# Nanobody Edits Against an HNH Endonuclease from Bacillales

The target is an HNH endonuclease from Bacillales, possibly one domain of it, and the binder is a nanobody. Each chain is numbered sequentially.

Target sequence: MSNLTKETFTKCINLLKQVAKQNELSELVISSKDVHKLVGGYPGKDHRMPVCCDAMYDAMSDKDEILEKPPKDKGASLKIKYYL

Starting nanobody sequence: QVQLVESGGGSVQAGGSLRLSCAASGSTSSLKLMGWFRQAPGKEREGVAALILKIGLPYYANSVKGRFTVSLDNAKNTVYLQMNSLKPEDTALYYCAATEDFVLSLFRAEDYEYWGQGTQVTVSA

The predicted pose of the binder on its target:
């Protein structure tokens, strides 16, 4: 089953970028909720949303944009636009 | 439990088209990925196309990109593989596969939990 580590969330984000690039998309807009639901273990009391958000922040380059920032930086509403 | 049933295989001449179907039944709401694999005689099974069901984006092997298209009919729980501009090297037994788990590689067959019986595609020169 899914391992809720930063590495696993990072690999999910990188996979989504790879898929989006092949589909010739210029950008990928994803939320922390979407990433965590895809990896598994969310919703649930043992979720690792802060770790998911850390992976999403770490996957940003200087031209990427935070579209929605949750009140404590690491919540389920984090939404990032990754330019591809 | 999920059952997958492929159909649509057959014989065509090079340059022709075929449409494969994979009907999913059972507990399908938990599926995260559906994909197509193929195996030619004497070769290893290889990934052809995959669909990340939650976001509806497909991913293709380089050898088929631009010629094959994956689509989903949610109402019928059926994934299609439209194969155009077929070549003799596309000849293989084609399998539908699906999994409830997120996989880090879209084309690693060992990560897929459910498999269809296979449908033969034969492309003559």
């Amino acid at each position: 089953m899914s391992n809720l580590t930063k590495e696993t969330f990072t690999k999910c984000i990188n996979l989504l970028k790879q898929v989006a690039k092949q589909n010739e998309l210029s950008e990928l807009v994803i939320s922390s909720k979407d990433v965590h639901k895809l990896v598994g273990g969310y919703p649930g009391k043992d979720h690792r949303m802060p770790v998911c958000c850390d992976a999403m922040y770490d996957a940003m380059s200087d031209k990427d944009e935070i579209l929605e920032k949750p009140p404590k930086d690491k919540g389920a509403s984090l939404k990032i636009k990754y330019y591809l | 439990q999920v059952q997958l049933v492929e159909s649509g295989g057959g014989s065509v001449q090079a340059g022709g088209s075929l449409r494969l179907s994979c009907a999913a039944s059972g507990s399908t709401s938990s599926l995260k990925l559906m994909g197509w694999f193929r195996q030619a005689p004497g070769k290893e099974r290889e990934g052809v196309a995959a669909l990340i069901l939650k976001i509806g984006l497909p991913y293709y092997a380089n050898s088929v990109k631009g010629r094959f298209t994956v689509s989903l009919d949610n109402a019928k729980n059926t994934v299609y593989l439209q194969m155009n501009s077929l070549k003799p090297e596309d000849t293989a037994l084609y399998y539908c596969a699906a999994t409830e788990d997120f996989v880090l590689s879209l084309f690693r067959a060992e990560d897929y939990e459910y498999w269809g019986q296979g449908t033969q595609v034969t492309v003559s020169a």

All structures and outcomes below are computed, not measured, so binding in an experiment could differ from what the models predict.

## Y59→N and F102→M

The first mutant changes two binder residues. In CDR2, Y59 hydrogen-bonds to the target's Q18 and lies against Q18, V19 and Q22. In CDR3, F102 fills a nonpolar patch formed by the target's C12, L15, L38 and V39. Y59→N puts a small amide in place of a large aromatic ring, and F102→M swaps another ring for a flexible chain.

Predicted affinity is far lower, and the starting design remains the running best. The model no longer settles on a reliable placement, so no new contacts can be read. Losing two aromatic rings at once may leave too little nonpolar surface, though the edits cannot be judged separately.

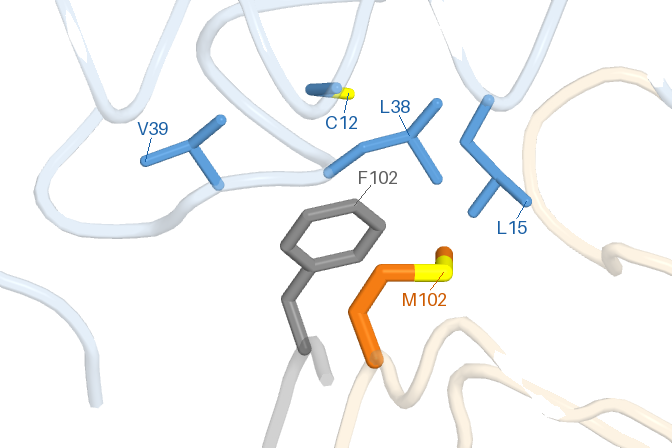
F102→M in close-up, with the old side chain in gray, the new one in orange and the target's C12, L15, L38 and V39 in blue. Throughout, dashed lines are the polar contacts of just the one model drawn; a bond that most other predictions lack is treated as absent in the text.

## P58→L and L104→Y

P58, in CDR2, makes a hydrogen bond through its backbone to the target's N23 and also rests against that residue. L104, in CDR3, lies along the target's K11. This mutant carries P58→L and L104→Y together.

The running best stays in place, since the mutant's predicted affinity is far lower. Again the model gives no dependable placement. Proline is unusually rigid, so leucine may loosen the loop near N23, but the larger, more polar tyrosine at 104 could equally be at fault.

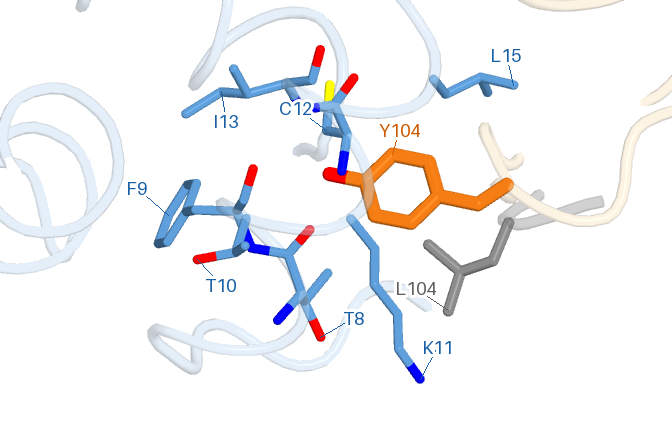
L104→Y, with the mutant laid onto the earlier design's pose, near the target's T8, K11, C12 and L15.

## F102→L

Here F102 is edited alone. Its ring touches the target's C12, L15, L38 and V39, and F102→L keeps the side chain nonpolar while making it smaller and removing the aromatic ring.

This edit gives a lower predicted affinity and is not kept. L102 still meets L15 and L38 but no longer reaches C12 or V39, and the binder's I52 also loses its contact with L38. The likely reason is size: leucine covers less of this patch than phenylalanine.

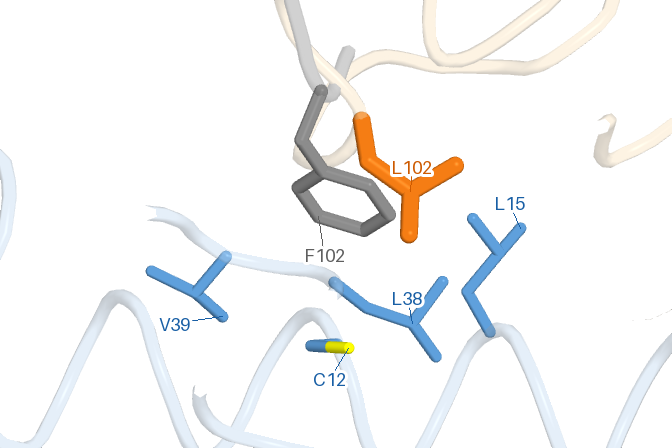
F102→L in close-up, with the target's C12, L15, L38 and V39.

## L106→Q

L106 sits further along CDR3, against the target's L15. L106→Q is similar in length but replaces a nonpolar side chain with a polar amide.

Predicted affinity falls, so L106 stays. Q106 only grazes L15 and V19. Elsewhere, K54 gains contact with L38, while Y59 loses its hydrogen bond to Q18, Y60 its backbone hydrogen bond to Q22, and K65 its contact with Q22. An amide probably gains little from a nonpolar neighbor such as L15.

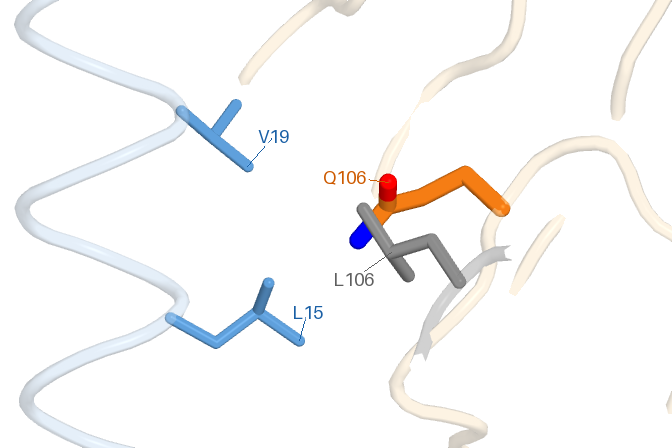
L106→Q in close-up, with the target's L15 and V19.

## K54→Q and D101→N

K54, in CDR2, has no lasting contact with the target, and D101, in CDR3, just brushes the target's M1. K54→Q exchanges a positive charge for a neutral amide; D101→N removes a negative charge with almost no change in shape.

With both edits, predicted affinity is higher, and the mutant becomes the running best, carrying Q54 and N101 forward. Q54's side chain now hydrogen-bonds to the backbone of D34 and L38 and rests against L38, while N101 still only brushes M1. The amide's hydrogen bonds may help, but this mutant cannot divide the credit.

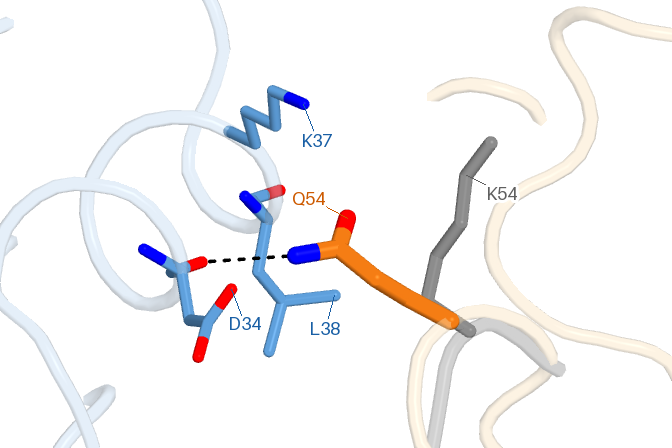
K54→Q in close-up, with the target's D34, K37 and L38.

## Q54→Y and F102→Y

In the running best, Q54 hydrogen-bonds to the backbone of the target's D34 and L38, and F102 touches C12, L15 and L38. Q54→Y brings in a large aromatic side chain, while F102→Y keeps the ring and adds a hydroxyl group.

The pair raises predicted affinity, so Y54 and Y102 join N101 in the running best. Y54 lies against K37 and L38, and Y102 now meets S2 and V39. V103 gains a backbone-to-backbone hydrogen bond with L38 and a contact with it, and L104 gains T8. Tyrosine's mix of ring and hydroxyl may suit a site with both polar S2 and nonpolar V39, although the two edits are not yet separated.

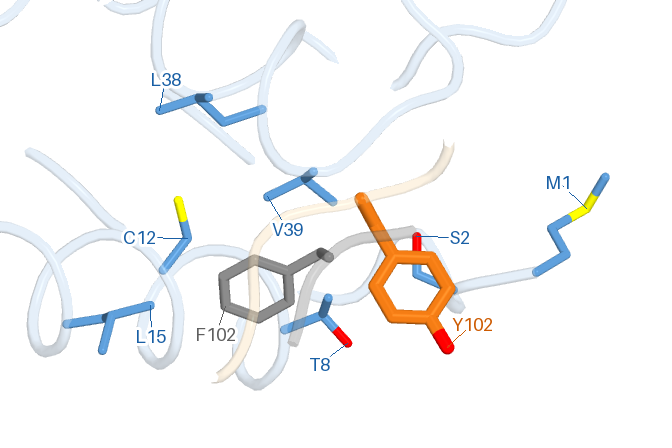
F102→Y in close-up, with the target's S2, C12, L15, L38 and V39 among the residues drawn.

## Y102→L and V103→F

Y102 now touches the target's S2 and V39, and its neighbor V103 shares a backbone hydrogen bond with L38 while resting against it. Y102→L removes a ring, and V103→F adds one next door.

The result is a lower predicted affinity, and neither edit is kept. L102 turns to L15 and L38, and F103 merely grazes L15, without the bond to L38. I52 and I55 gain L16, but L57 loses L25 and Y59 its hydrogen bond to Q18. K32's hydrogen bond shifts from the backbone of K37 to that of L38. Phenylalanine may be too bulky for V103's place.

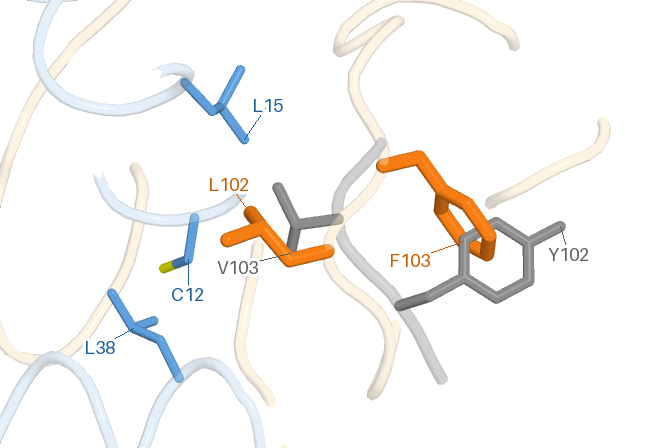
Y102→L and V103→F, with the old binder laid onto the new pose, near the target's C12, L15 and L38.

## N101→D

N101 lightly touches the target's L38, V39 and G40. N101→D is nearly the same size but restores a negative charge, and it is the only edit in this mutant.

Predicted affinity is far lower, and N101 stays. D101 holds no lasting contact; Y102 gains T8, while L104 loses C12. These small shifts do not account for so large a drop. The added charge may be unfavorable here, but the contacts do not show why.

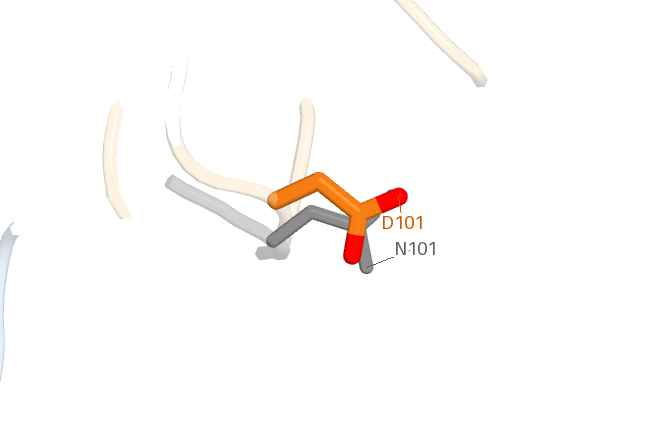
N101→D in close-up, where no target residue is close enough to be drawn.

## Y102→F and E113→Q

Y102 touches the target's S2 and V39, whereas E113, near the end of CDR3, has no lasting contact. Y102→F removes only the hydroxyl group, and E113→Q replaces a negative charge with a neutral amide.

Together they lower predicted affinity, so the running best is unchanged. F102 moves to C12, L38 and V39, and Q113 remains without contact. K32 gains a hydrogen bond to the backbone of L38 and I55 touches D34, but V103 loses its backbone bond with L38, L57 loses L25 and Y59 no longer rests against Q18. A ring without a hydroxyl may be less at home near polar S2.

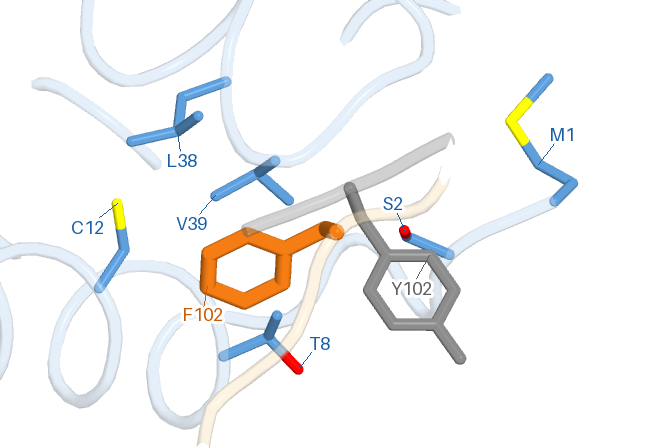
Y102→F in close-up, with the target's S2, C12, L38 and V39 among the residues drawn.

## Y59→R and L106→F

Y59 hydrogen-bonds to the target's Q18 and covers Q18, V19 and Q22, while L106 rests against L15. Y59→R trades an aromatic ring for a long, positively charged chain, and L106→F trades leucine for a larger aromatic side chain.

This mutant has a lower predicted affinity and is set aside. R59 only skims Q22, although F106 keeps L15 and adds V19. I52 and I55 gain L16 and Y54 gains D34, while K32 loses its bond to K37's backbone, L57 loses L25 and Y60 loses its backbone bond to Q22. Arginine's charge probably makes it a poor substitute for a ring beside V19.

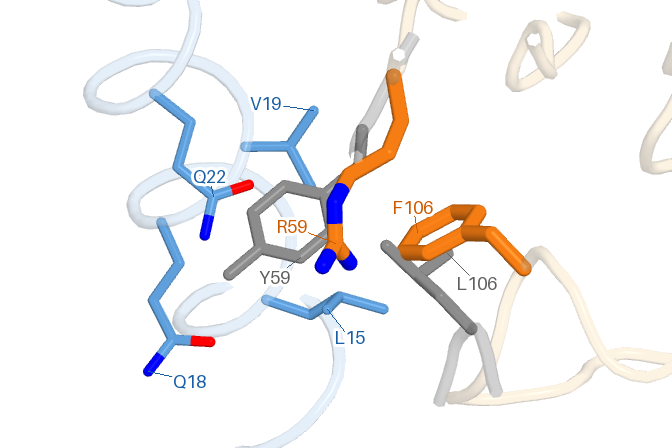
Y59→R and L106→F in close-up, with the target's L15, Q18, V19 and Q22.

## V103→I and S105→N

V103 forms a backbone hydrogen bond with the target's L38 and rests on that residue; S105 lightly touches L15. V103→I adds a little nonpolar bulk, and S105→N brings in a larger polar side chain.

Neither edit is carried forward, because predicted affinity is lower. I103 loses L38 and grazes L15 instead, N105 has no lasting contact, and L104 gives up T8 and C12. Even modest extra bulk at 103 may disturb this stretch of the loop, though S105→N could contribute.

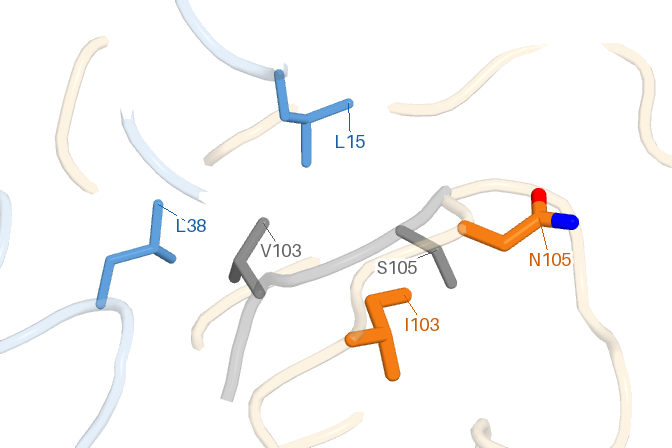
V103→I and S105→N in close-up, with the target's L15 and L38.

## Y59→R and Y102→R

Both positions hold tyrosines: Y59 against the target's Q18, V19 and Q22, with a hydrogen bond to Q18, and Y102 against S2 and V39. This mutant makes each an arginine.

Predicted affinity drops by a large margin, and both tyrosines stay. R59 retains only V19. R102 forms a hydrogen bond to S2 and still touches V39, so lost contact at 102 is not the whole explanation. I55 gains L16, while K32 loses its bond to K37's backbone and L57 loses L25. Two positive charges beside nonpolar residues are a plausible cost.

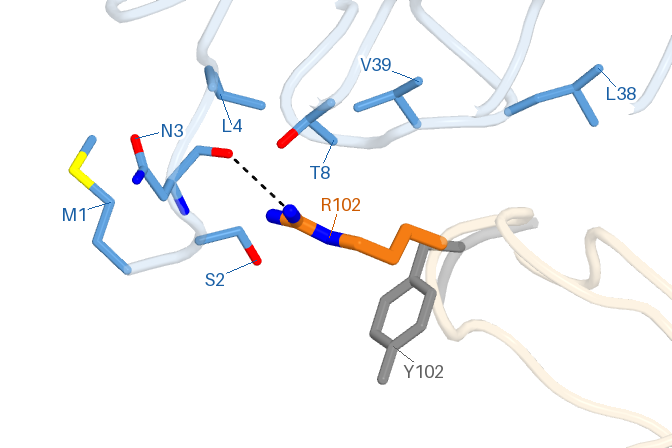
Y102→R in close-up, with the target's S2, T8, L38 and V39 among the residues drawn.

## L104→V and S105→D

L104 lies against the target's T8 and C12, and S105 brushes L15. L104→V shortens a nonpolar side chain, while S105→D adds a negative charge.

The mutant comes out with lower predicted affinity, leaving the running best as it was. V104 loses both T8 and C12 and just grazes L15; D105 has no lasting contact. K32 gains a hydrogen bond to the backbone of L38, which evidently does not compensate. Valine is probably too short to replace leucine, although the new charge may also matter.

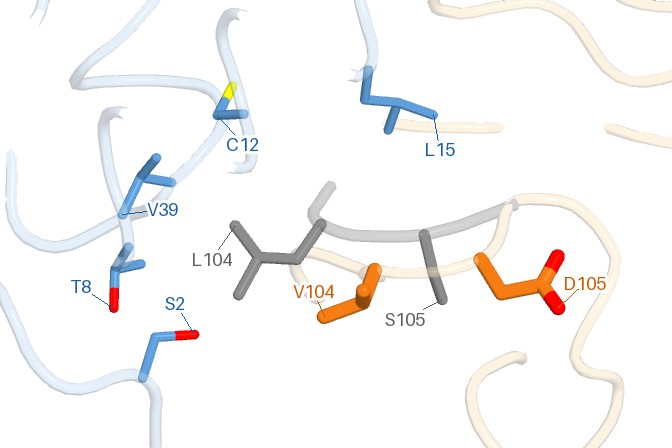
L104→V and S105→D in close-up, with the target's T8, C12 and L15 among the residues drawn.

## L57→Q and Y59→S

L57, in CDR2, sits against the target's V19 and L25, close to Y59 with its contacts to Q18, V19 and Q22. L57→Q makes a nonpolar side chain polar, and Y59→S reduces a large ring to a very small polar group.

Predicted affinity is far lower, and both original residues remain. The model finds no trustworthy placement, so individual contacts cannot be compared. Both edits take nonpolar surface away from the neighborhood of V19, a likely but unseparated cause.

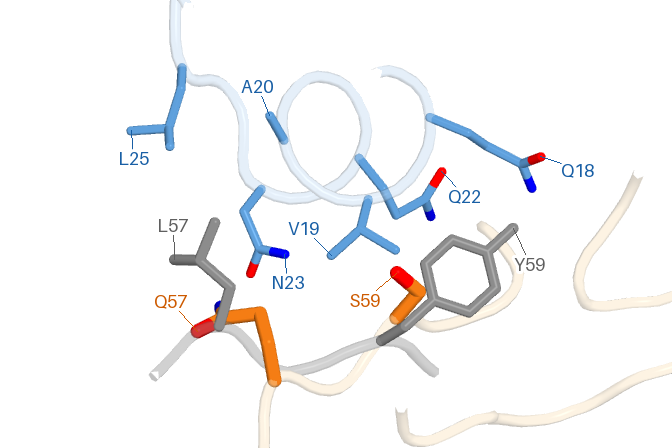
L57→Q and Y59→S in close-up, with the target's Q18, V19, Q22 and L25 among the residues drawn.

## Y59→Q and Y102→V

Y59 again starts with its hydrogen bond to the target's Q18 and its contacts with Q18, V19 and Q22; Y102 touches S2 and V39. Y59→Q retains polarity without the ring, and Y102→V leaves a small nonpolar side chain.

The change carries a large loss in predicted affinity, so neither edit is kept. Q59 rests against V19 and hydrogen-bonds to Q22, while V102 reaches only V39. I52 and I55 gain L16, but K32's bond to K37's backbone, L57's contact with L25 and Y60's backbone bond to Q22 disappear. The smaller side chains probably cover too little of the target.

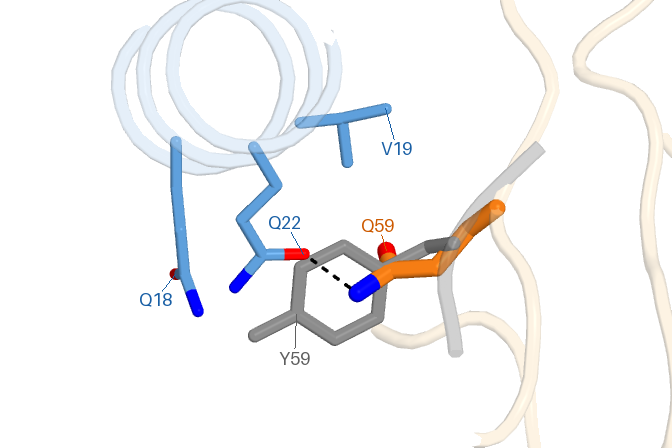
Y59→Q in close-up, with the target's Q18, V19 and Q22.

## Y54→Q

Y54 lies against the target's K37 and L38. Y54→Q replaces its aromatic ring with a smaller amide, and nothing else changes.

Predicted affinity is higher, and the running best now combines Q54, N101 and Y102. Q54 hydrogen-bonds to both the backbone and the side chain of D34 and touches D34 and L38. A neutral amide can bond well with a polar, charged neighbor, which may outweigh the lost ring. The comparison also clarifies F102→Y: with Q54 and N101 both present, Y102 is predicted to be better than F102.

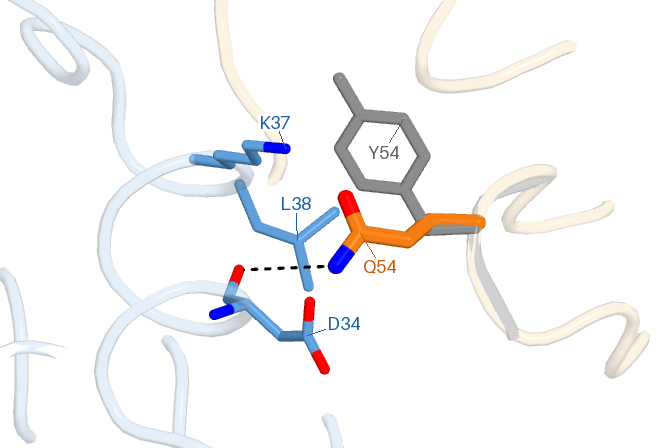
Y54→Q in close-up, with the target's D34, K37 and L38.

## Q54→K and L104→F

Q54 holds D34 by hydrogen bonds and also touches L38, while L104 rests against the target's T8, K11 and C12. Q54→K restores a positive charge, and L104→F adds an aromatic ring.

Predicted affinity is far lower, and the running best stands. K54 makes no lasting contact, despite the opposite charge of D34 nearby. F104 keeps T8 and K11 but not C12. Y102 leaves S2 for C12 and L38, V103 loses its backbone bond and contact with L38, and K32 gains a bond to L38's backbone. Losing the amide's hydrogen bonds is a likely cost, but phenylalanine's bulk may add to it.

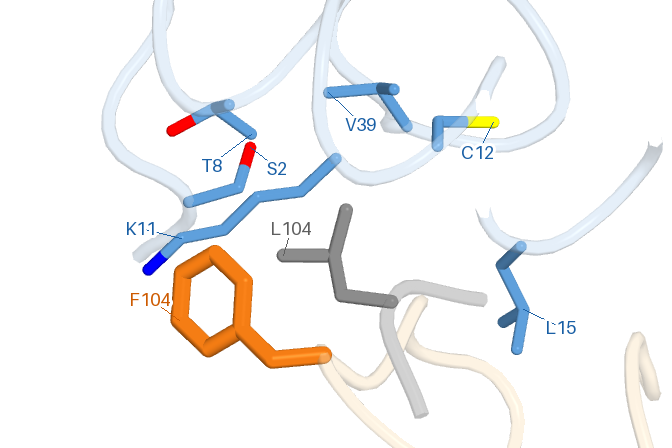
L104→F in close-up, with the target's T8, K11 and C12 among the residues drawn.

## Y102→W and L106→N

Y102 touches the target's M1, S2 and V39, and L106 rests against L15. Y102→W enlarges the aromatic side chain, while L106→N substitutes a shorter, polar one.

Once more predicted affinity is far lower, and neither edit is retained. W102 shifts to C12, L16 and L38, and N106 has no lasting contact. K32 and I52 gain contact with L38, and K32's hydrogen bond moves from K37's backbone to L38's. Q54 loses its bond to D34's side chain, and L57 loses L25. Asparagine is poorly matched to nonpolar L15, but tryptophan's size may also contribute.

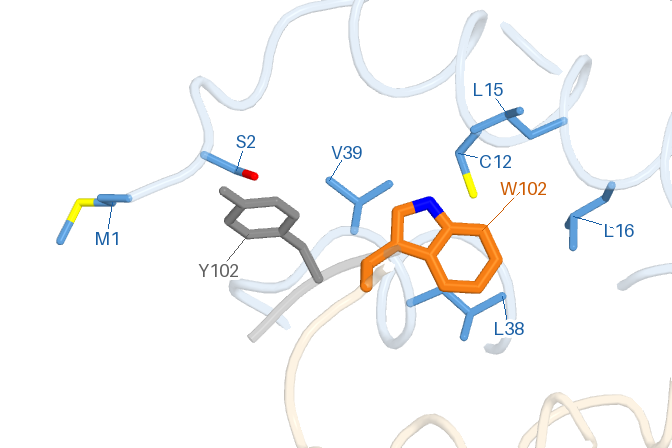
Y102→W in close-up, with the target's M1, S2, C12, L16, L38 and V39 among the residues drawn.

## The Overall Best Design

The best design is the Y54→Q mutant. It differs from the start by K54→Q, D101→N and F102→Y, and its predicted affinity is far higher.

Overall best nanobody sequence: QVQLVESGGGSVQAGGSLRLSCAASGSTSSLKLMGWFRQAPGKEREGVAALILQIGLPYYANSVKGRFTVSLDNAKNTVYLQMNSLKPEDTALYYCAATENYVLSLFRAEDYEYWGQGTQVTVSA

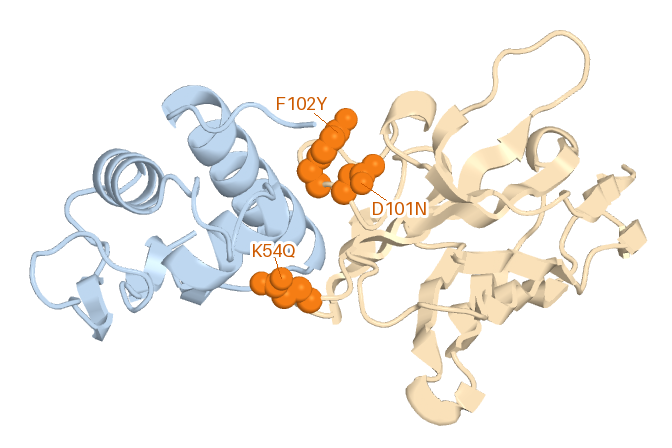
The whole final complex, with the target in pale blue, the binder in pale orange and the side chains that differ from the start as orange spheres.

## What This Target Wants from a Binder

The predictions favor a binder that covers the target's nonpolar residues while meeting its polar ones with neutral side chains. At 102, tyrosine is preferred. It is predicted to be better than phenylalanine, which in turn beats leucine; methionine, arginine, valine and tryptophan also do worse, but always alongside another edit.

At 54, glutamine suits D34 and L38 and is favored over tyrosine in a direct comparison. Lysine appears weaker, though it never changes alone. At 101, asparagine is clearly favored over aspartate, for reasons the contacts leave open.

L106 should stay nonpolar beside L15: glutamine alone lowers predicted affinity, and the asparagine and phenylalanine mutants also fall. L104 and V103 seem best left as they are, since both larger and smaller side chains accompany losses at 104, and larger ones do at 103. These results come from paired edits, so they are weaker evidence.

In CDR2, Y59 is worth keeping against Q18, V19 and Q22, as every mutant that replaces it does worse, always with a second edit. L57 and P58 also deserve caution, though each is tested only once and in a pair. K32, Y60 and K65 are never edited, so their contacts suggest a role without proving one.

The main things to avoid are polar side chains against L15, a negative charge at 101, and the loss of the ring at 59 or 102. A new contact alone is a poor guide, because several mutants gain some and are still predicted to bind less well.